# Fitting a minibinder to the helical surface of DinB

The binder covers a mostly helical surface of damage-inducible protein DinB, from a Candidatus Heimdallarchaeota archaeon. A hydrophobic patch near the target's N-terminus adjoins a helix bearing leucines, a run of glutamates and, farther along, arginines.

Target sequence: MLANFLKSAINRHFEETKLIIDQLTDDLFEKKASEETRKTADIILHMIRSYEFYSRGLSEGEWIPAPYSLDKYNNSRKIKSLYIEVVKITNKYLENITDESLLEEVKGFNRTATKGEILLELLEHGLHHRGQLSVYYRLSKKKPAEIKYII

The starting binder, with 63 residues in three helices: SRPLKRLAERLYRILRRSARINRELYEEYGKKNPAIRAAFRDLDPDAFGSYIREFERLVRELD

Predicted structure:
Amino acid sequence: MLANFLKSAINRHFEETKLIIDQLTDDLFEKKASEETRKTADIILHMIRSYEFYSRGLSEGEWIPAPYSLDKYNNSRKIKSLYIEVVKITNKYLENITDESLLEEVKGFNRTATKGEILLELLEHGLHHRGQLSVYYRLSKKKPAEIKYII
Amino acid sequence: SRPLKRLAERLYRILRRSARINRELYEEYGKKNPAIRAAFRDLDPDAFGSYIREFERLVRELD
């Protein structure tokens, strides 16, 4: 019940976010809002890396940063393909999560937490950075894709 | 199960706190920039709100 709810919520987030990822064009890679803000590509890669980071960490106890850098993923087509691949990787790590496994504790990067807490943090982190991405699209004069929320 | 219900209640509180913090952050930043304010309207109530309502229902139904 709880595990299926969390997995379903995360996959809904993935489908909604794909609409915004699909809008990415190469001219957005060089856009900076200010010296204190990340460029659009950096935000997207950070978000994509986090999906794999959290899912692998909670599944296997390994807190190794995903190896996706702007040097390798340096155009919109590569990033869109990466997004699809990381969603698959993330769902593979989440495949065997059950209500009982959500209660298990894992030593995280900074503290010990239950798998349920780590899974929620994956969703929270994704929602936050999707919001940043929407801001950066609007600052770049691109309207973010409309997400039709349930209410 | 009791431990599962306690976990669900904890996650619900965490999600509500995150939604509040996120809203406050974007409202403060949006005071200075209309484009950011417009993005906040799309994010705040709908991005977290639907998850919060569904989670509240789930917590009530766990026994």

All structures and judgments about binding here come from computation, with no experimental measurement behind them. Each variant is built from and compared with the working design, the best so far. Substitutions are always in the binder, and target residues are marked as such.

## The central tyrosine and its surroundings

Problem: What does Y51M, in helix 3, do to binding?

Solution: Predicted affinity falls. Y51 lies against target A9, R12, L123 and L127 and hydrogen-bonds to that alanine's backbone. Methionine reaches only target F5 and L123, and has no hydroxyl to make the bond.

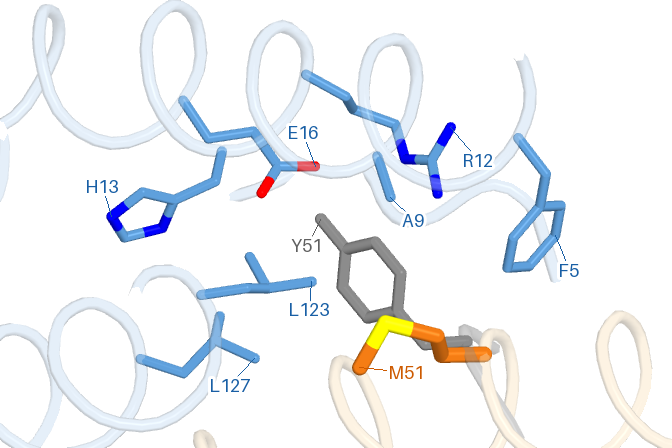
Y51M, with the old side chain gray, the new one orange, and target residues including F5, A9 and L123 blue. The close-ups each come from a single predicted structure, whose polar contacts are dashed; only those that persist from model to model count as bonds in the text.

Problem: How do P3V, A8S and F48W fare together?

Solution: They bring a large predicted loss. The original residues touch target L103, L2 and L127, respectively. The variant has no reliably modelled position on the target, and the three effects cannot be separated.

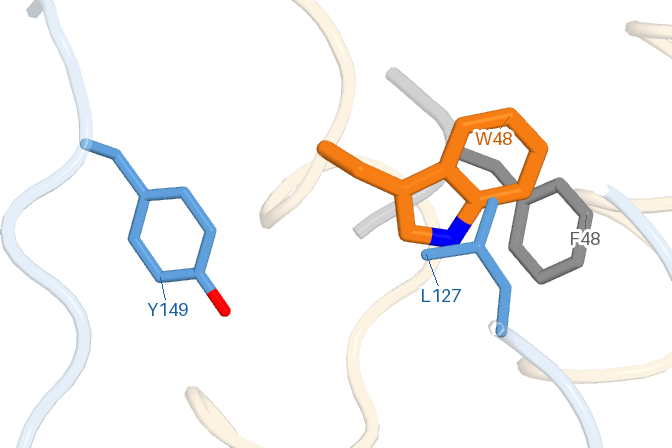
F48W beside target L127 and Y149.

Problem: What follows from R10M, L43R and Y51E?

Solution: The variant is predicted to bind far worse, and its placement is uncertain. It gives up R10's salt bridge with target E117 and puts a charge where Y51 meets target leucines; either could contribute.

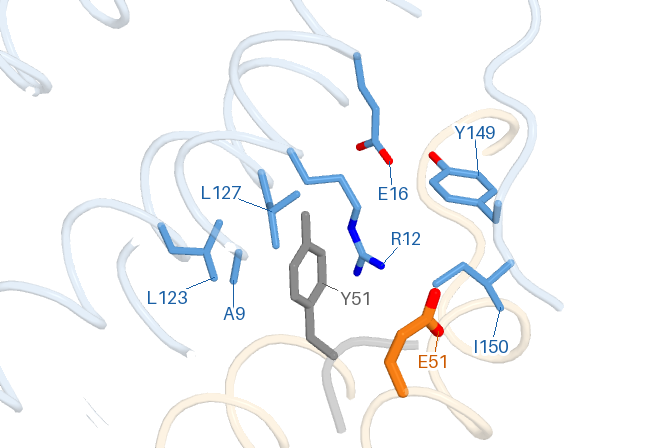
Y51E, overlaid on the earlier pose, near target R12, L123 and L127.

Problem: Do L4M, L15Y and Y51Q help or hurt?

Solution: They are expected to hurt greatly. L4's packing against target L2 and D99, L15's against target L120 and Y51's contacts are all at stake, and no dependable binding arrangement emerges.

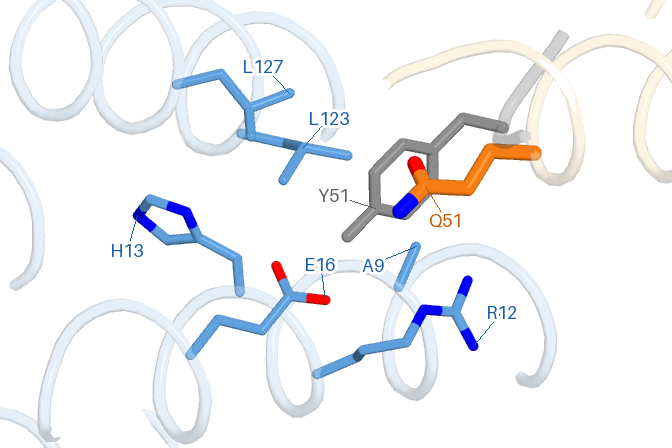
Y51Q among target A9, R12, L123 and L127.

## The two ends of the interface

Problem: What happens with L25F in helix 1 and N33E in the following loop?

Solution: Predicted affinity holds about level, and neither is kept. F25 rests on target H128, which leucine only grazes, but E33 sits near the like charge of target E36, and D42 loses its salt bridge to target R138. These effects may cancel.

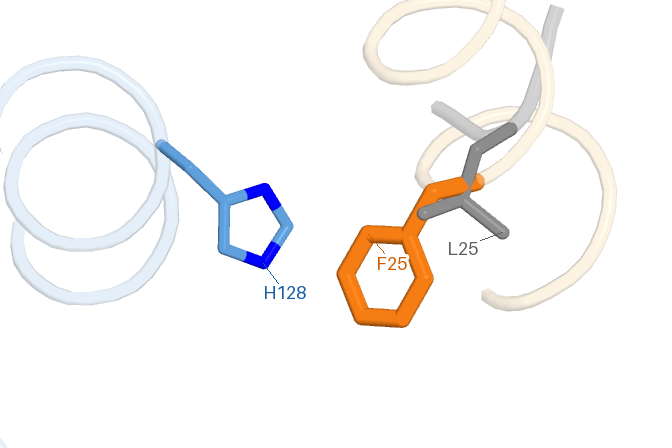
L25F next to target H128.

Problem: How does L58F, in helix 3, affect binding?

Solution: It gives a predicted gain and enters the working design. Both side chains touch target M1, L2 and F5, but the larger ring may fill this hydrophobic patch better. Elsewhere, L4, I14 and Y51 gain contacts with target L103, E117 and H13, respectively.

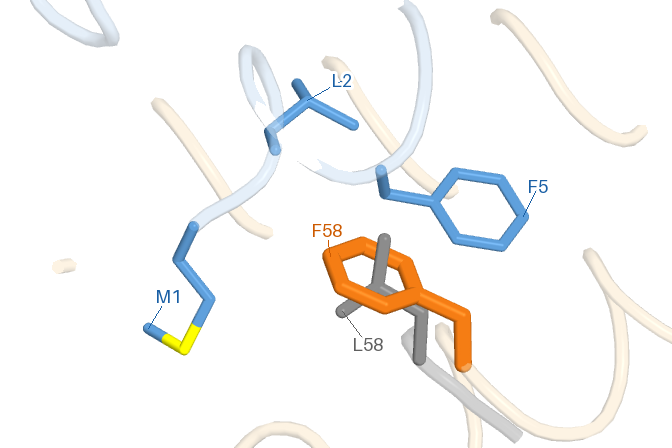
L58F with target M1, L2 and F5.

Problem: What comes of pairing L7M in helix 1 with D42K in a loop?

Solution: Predicted binding is much the same, so the working design stands. M7 keeps leucine's contacts with target L2, L103 and T114 but misses target L102. K42 adds packing against target R138, at the price of bringing positive charges together.

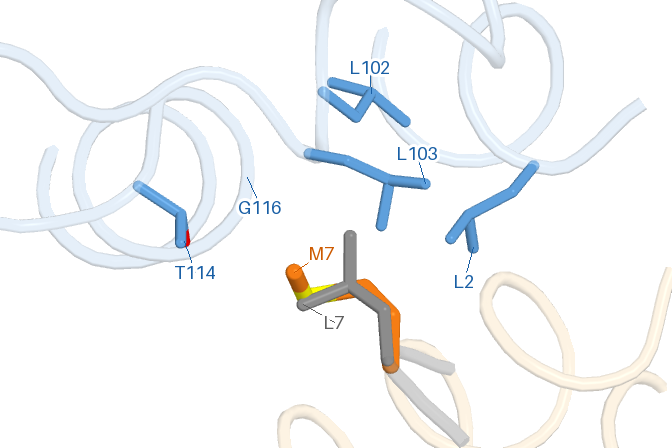
L7M amid target L2, L102, L103 and T114.

## Helix 3 and the loop before it

Problem: What is the effect of A47V with Y51L?

Solution: Little change is predicted, and the pair is set aside. L51 retains only target L123 from tyrosine's partners, while V47 settles against target L127, which alanine just brushes. Valine may compensate, or leucine may be tolerable here.

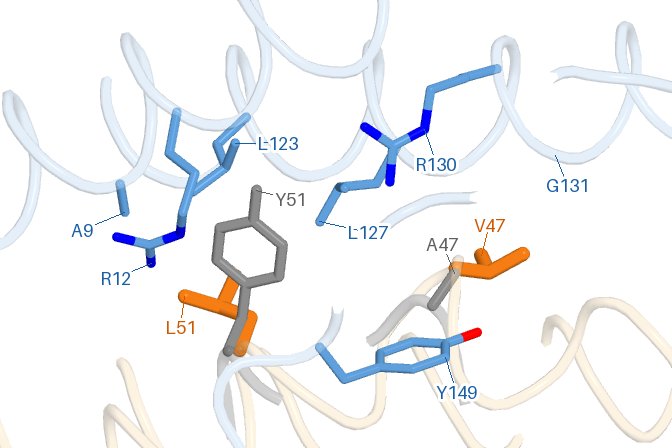
Y51L and A47V near target A9, L123 and L127.

Problem: And if A47V comes with L43D, in the same loop?

Solution: Predicted affinity rises, and both are carried forward. Position 43 trades packing against target S134 for a salt bridge with target R138, and V47 again meets target L127. The charge pairing plausibly helps, though neither substitution is tested alone.

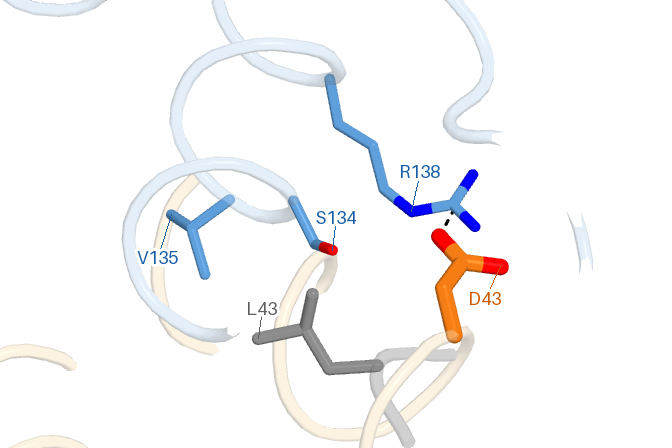
L43D beside target S134, V135 and R138.

Problem: Where do L11E, Y51V and F58Y lead?

Solution: They lead to a large predicted loss, with no trustworthy model of the complex. L11 nestles against target G116, E117 and L120, so glutamate there could suffer both burial and repulsion. The two altered aromatic positions may also matter.

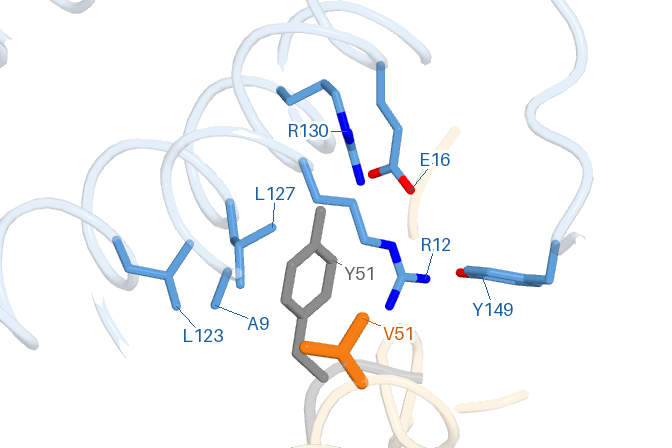
Y51V, superimposed on the earlier pose, with target A9, L123 and L127.

Problem: What does Y51P do alone?

Solution: Predicted affinity falls sharply. Tyrosine's broad packing and its hydrogen bonds, now to target E16 and the backbone of target H13, give way to a glancing contact with target L127. S50 also loses its hydrogen bond to target R12, perhaps because proline distorts the helix.

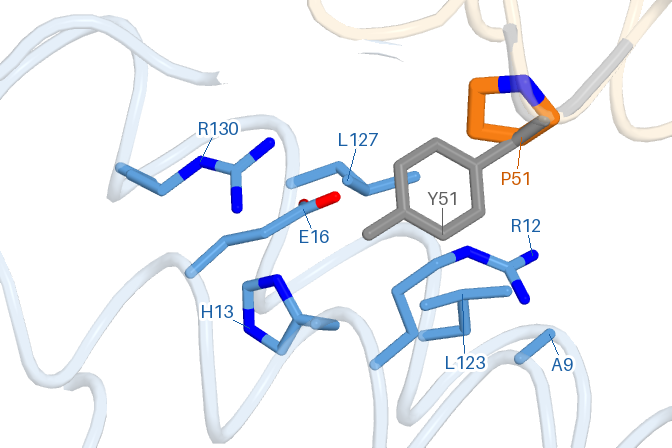
Y51P facing target R12, H13, E16 and L127.

Problem: How does the design respond to P3L and F55E?

Solution: It is predicted to bind far worse and cannot be placed with confidence. P3 touches target L103, while F55 sits against target L2, F5 and L6. A carboxylate probably suits that oily patch poorly, although P3L may share responsibility.

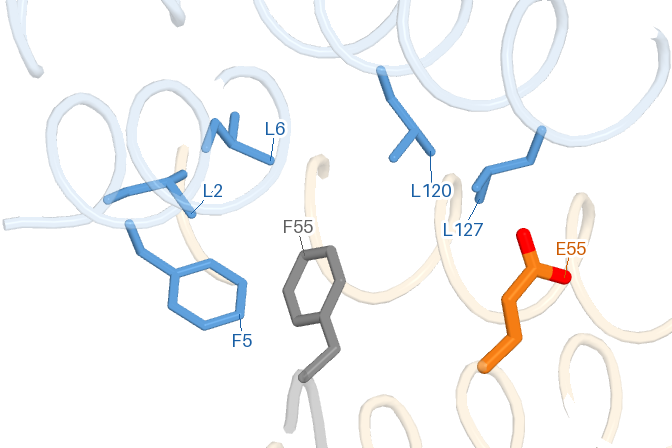
F55E, laid onto the earlier pose, near target L2, F5 and L6.

Problem: What about S18F with F55Y?

Solution: This pair is expected to hurt badly, and the bound geometry is unresolved. Phenylalanine cannot make S18's hydrogen bond to target E124, and tyrosine brings a hydroxyl to F55's nonpolar surroundings. Either might be costly.

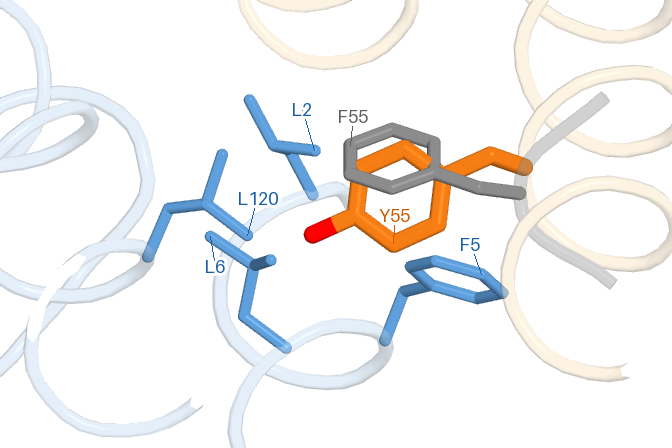
F55Y with target L2, F5, L6 and L120.

Problem: What happens when F58L restores the starting residue?

Solution: The predicted loss is large. Leucine still touches target M1, L2 and F5, but L7 loses contact with target T114, and I14 with target E117. The ring may therefore help seat helix 1, though the contacts do not fully explain the size of the drop.

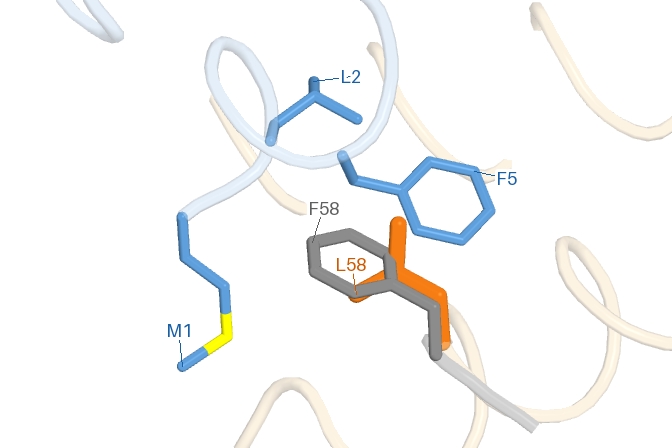
F58L against target M1, L2 and F5.

## Helix 1 and the glutamate stretch

Problem: How do L11Y and F58W fare?

Solution: Predicted affinity falls steeply, leaving no reliable bound structure. L11 lies close against target G116, and F58 against the target's first residues. Larger rings could crowd either site.

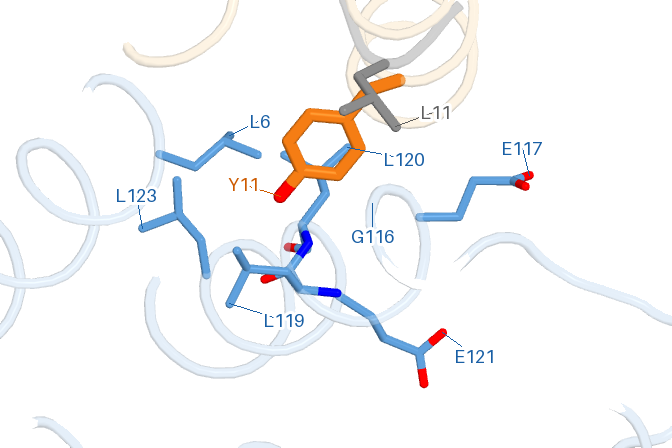
L11Y, overlaid on the earlier pose, near target G116, E117 and L120.

Problem: What results from A8R and R10I in helix 1, plus A35V in helix 2?

Solution: A large predicted loss results, and the new contacts are uncertain. A bulky charge replaces A8 beside target L2, and isoleucine cannot reproduce R10's salt bridge to target E117. A35 only skims target L139, but its substitution cannot be cleared.

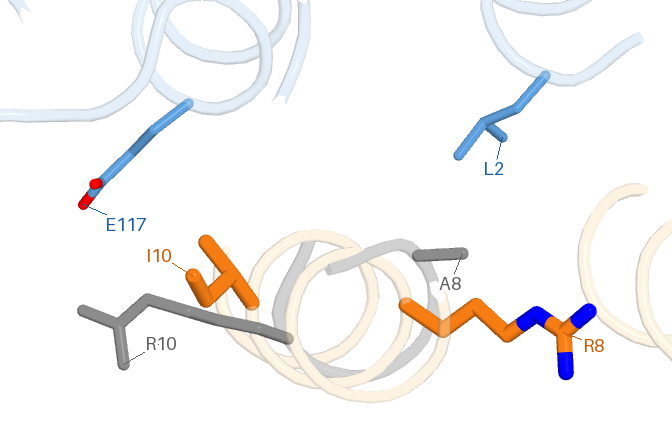
R10I and A8R with target E117 and L2.

Problem: What do I14R, N22F and L25K do along helix 1?

Solution: The variant is predicted to bind better and becomes the working design. I14 touches target E117 and L120; R14 keeps the latter and forms salt bridges with target E121 and E124, despite nearby target R111. F22 exchanges a hydrogen bond to target H128 for packing against target H128 and G131, while position 25 stays marginal. Charge pairing and ring packing may both contribute.

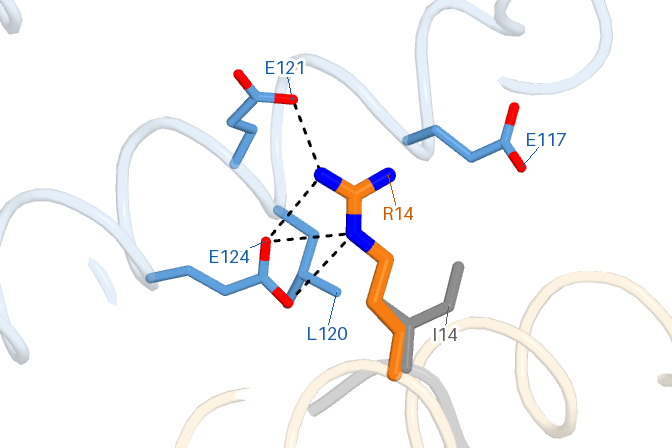
I14R alongside target E117, L120, E121 and E124.

## The binder's acidic rim

Problem: Does D44A, in the loop before helix 3, change anything?

Solution: Predicted affinity is essentially unchanged, and D44 stays. Neither side chain makes lasting contact with the target, although neighbouring contacts around target R138 rearrange.

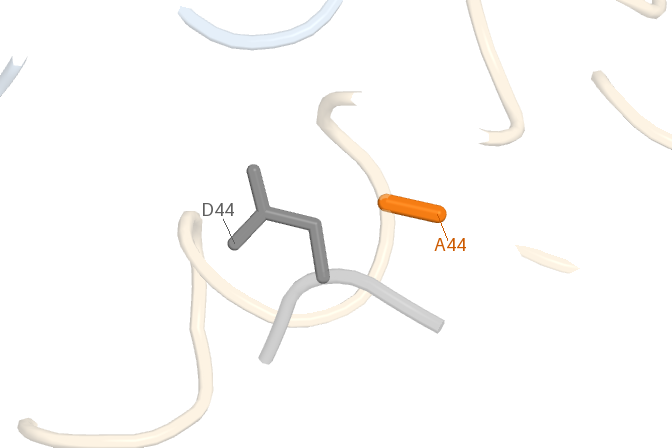
D44A, with the old binder laid onto the new pose and no target residue close enough to draw.

Problem: How does E54D, in helix 3, compare?

Solution: It is expected to be about neutral and is not adopted. The shorter acid preserves both the packing against target F5 and the salt bridge with target R12.

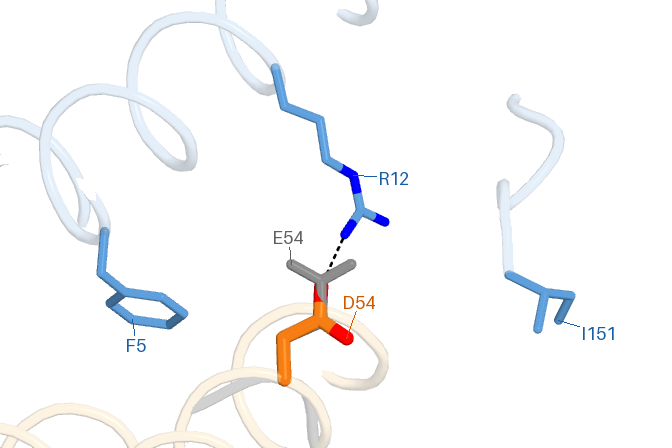
E54D near target F5, R12 and I151.

## The whole interface

The best design carries I14R, N22F, L25K, L43D, A47V and L58F, and is predicted to bind far better than the start, with a confidently modelled interface.

Final sequence: SRPLKRLAERLYRRLRRSARIFREKYEEYGKKNPAIRAAFRDDDPDVFGSYIREFERFVRELD

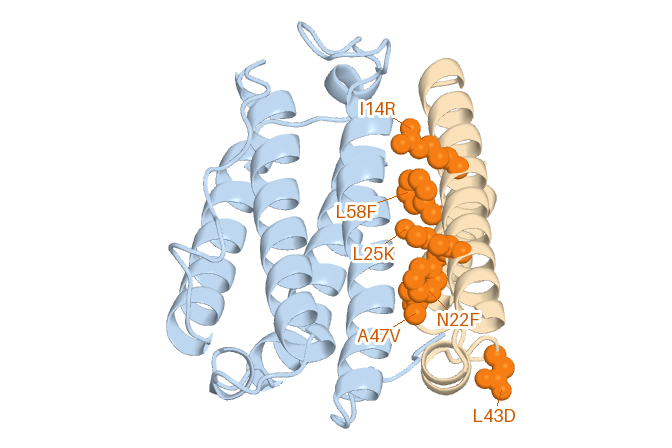
The final complex, with the target pale blue, the binder pale orange and side chains that differ from the start as orange spheres.

The predictions favor a hydrophobic core: binder F55 and F58 against target L2 and F5, L11 against target G116 and L120, and Y51 spanning target A9, L123 and L127. Single substitutions support phenylalanine over leucine at 58 and tyrosine over methionine or proline at 51, although L51 is tolerated alongside V47.

Around this core, they favor binder R10 and R14 facing the target's glutamates, S18 hydrogen-bonding to target E124, and nonpolar F22 and V47 near target G131. D43 can pair with target R138, though that bridge does not persist in the final model. These preferences rest on combined substitutions and are less certain.

The predictions argue against proline at 51 and, more tentatively, against acids at 11, 51 or 55, bulkier residues at snug positions such as 8, 11 and 18, and removing the arginine at 10.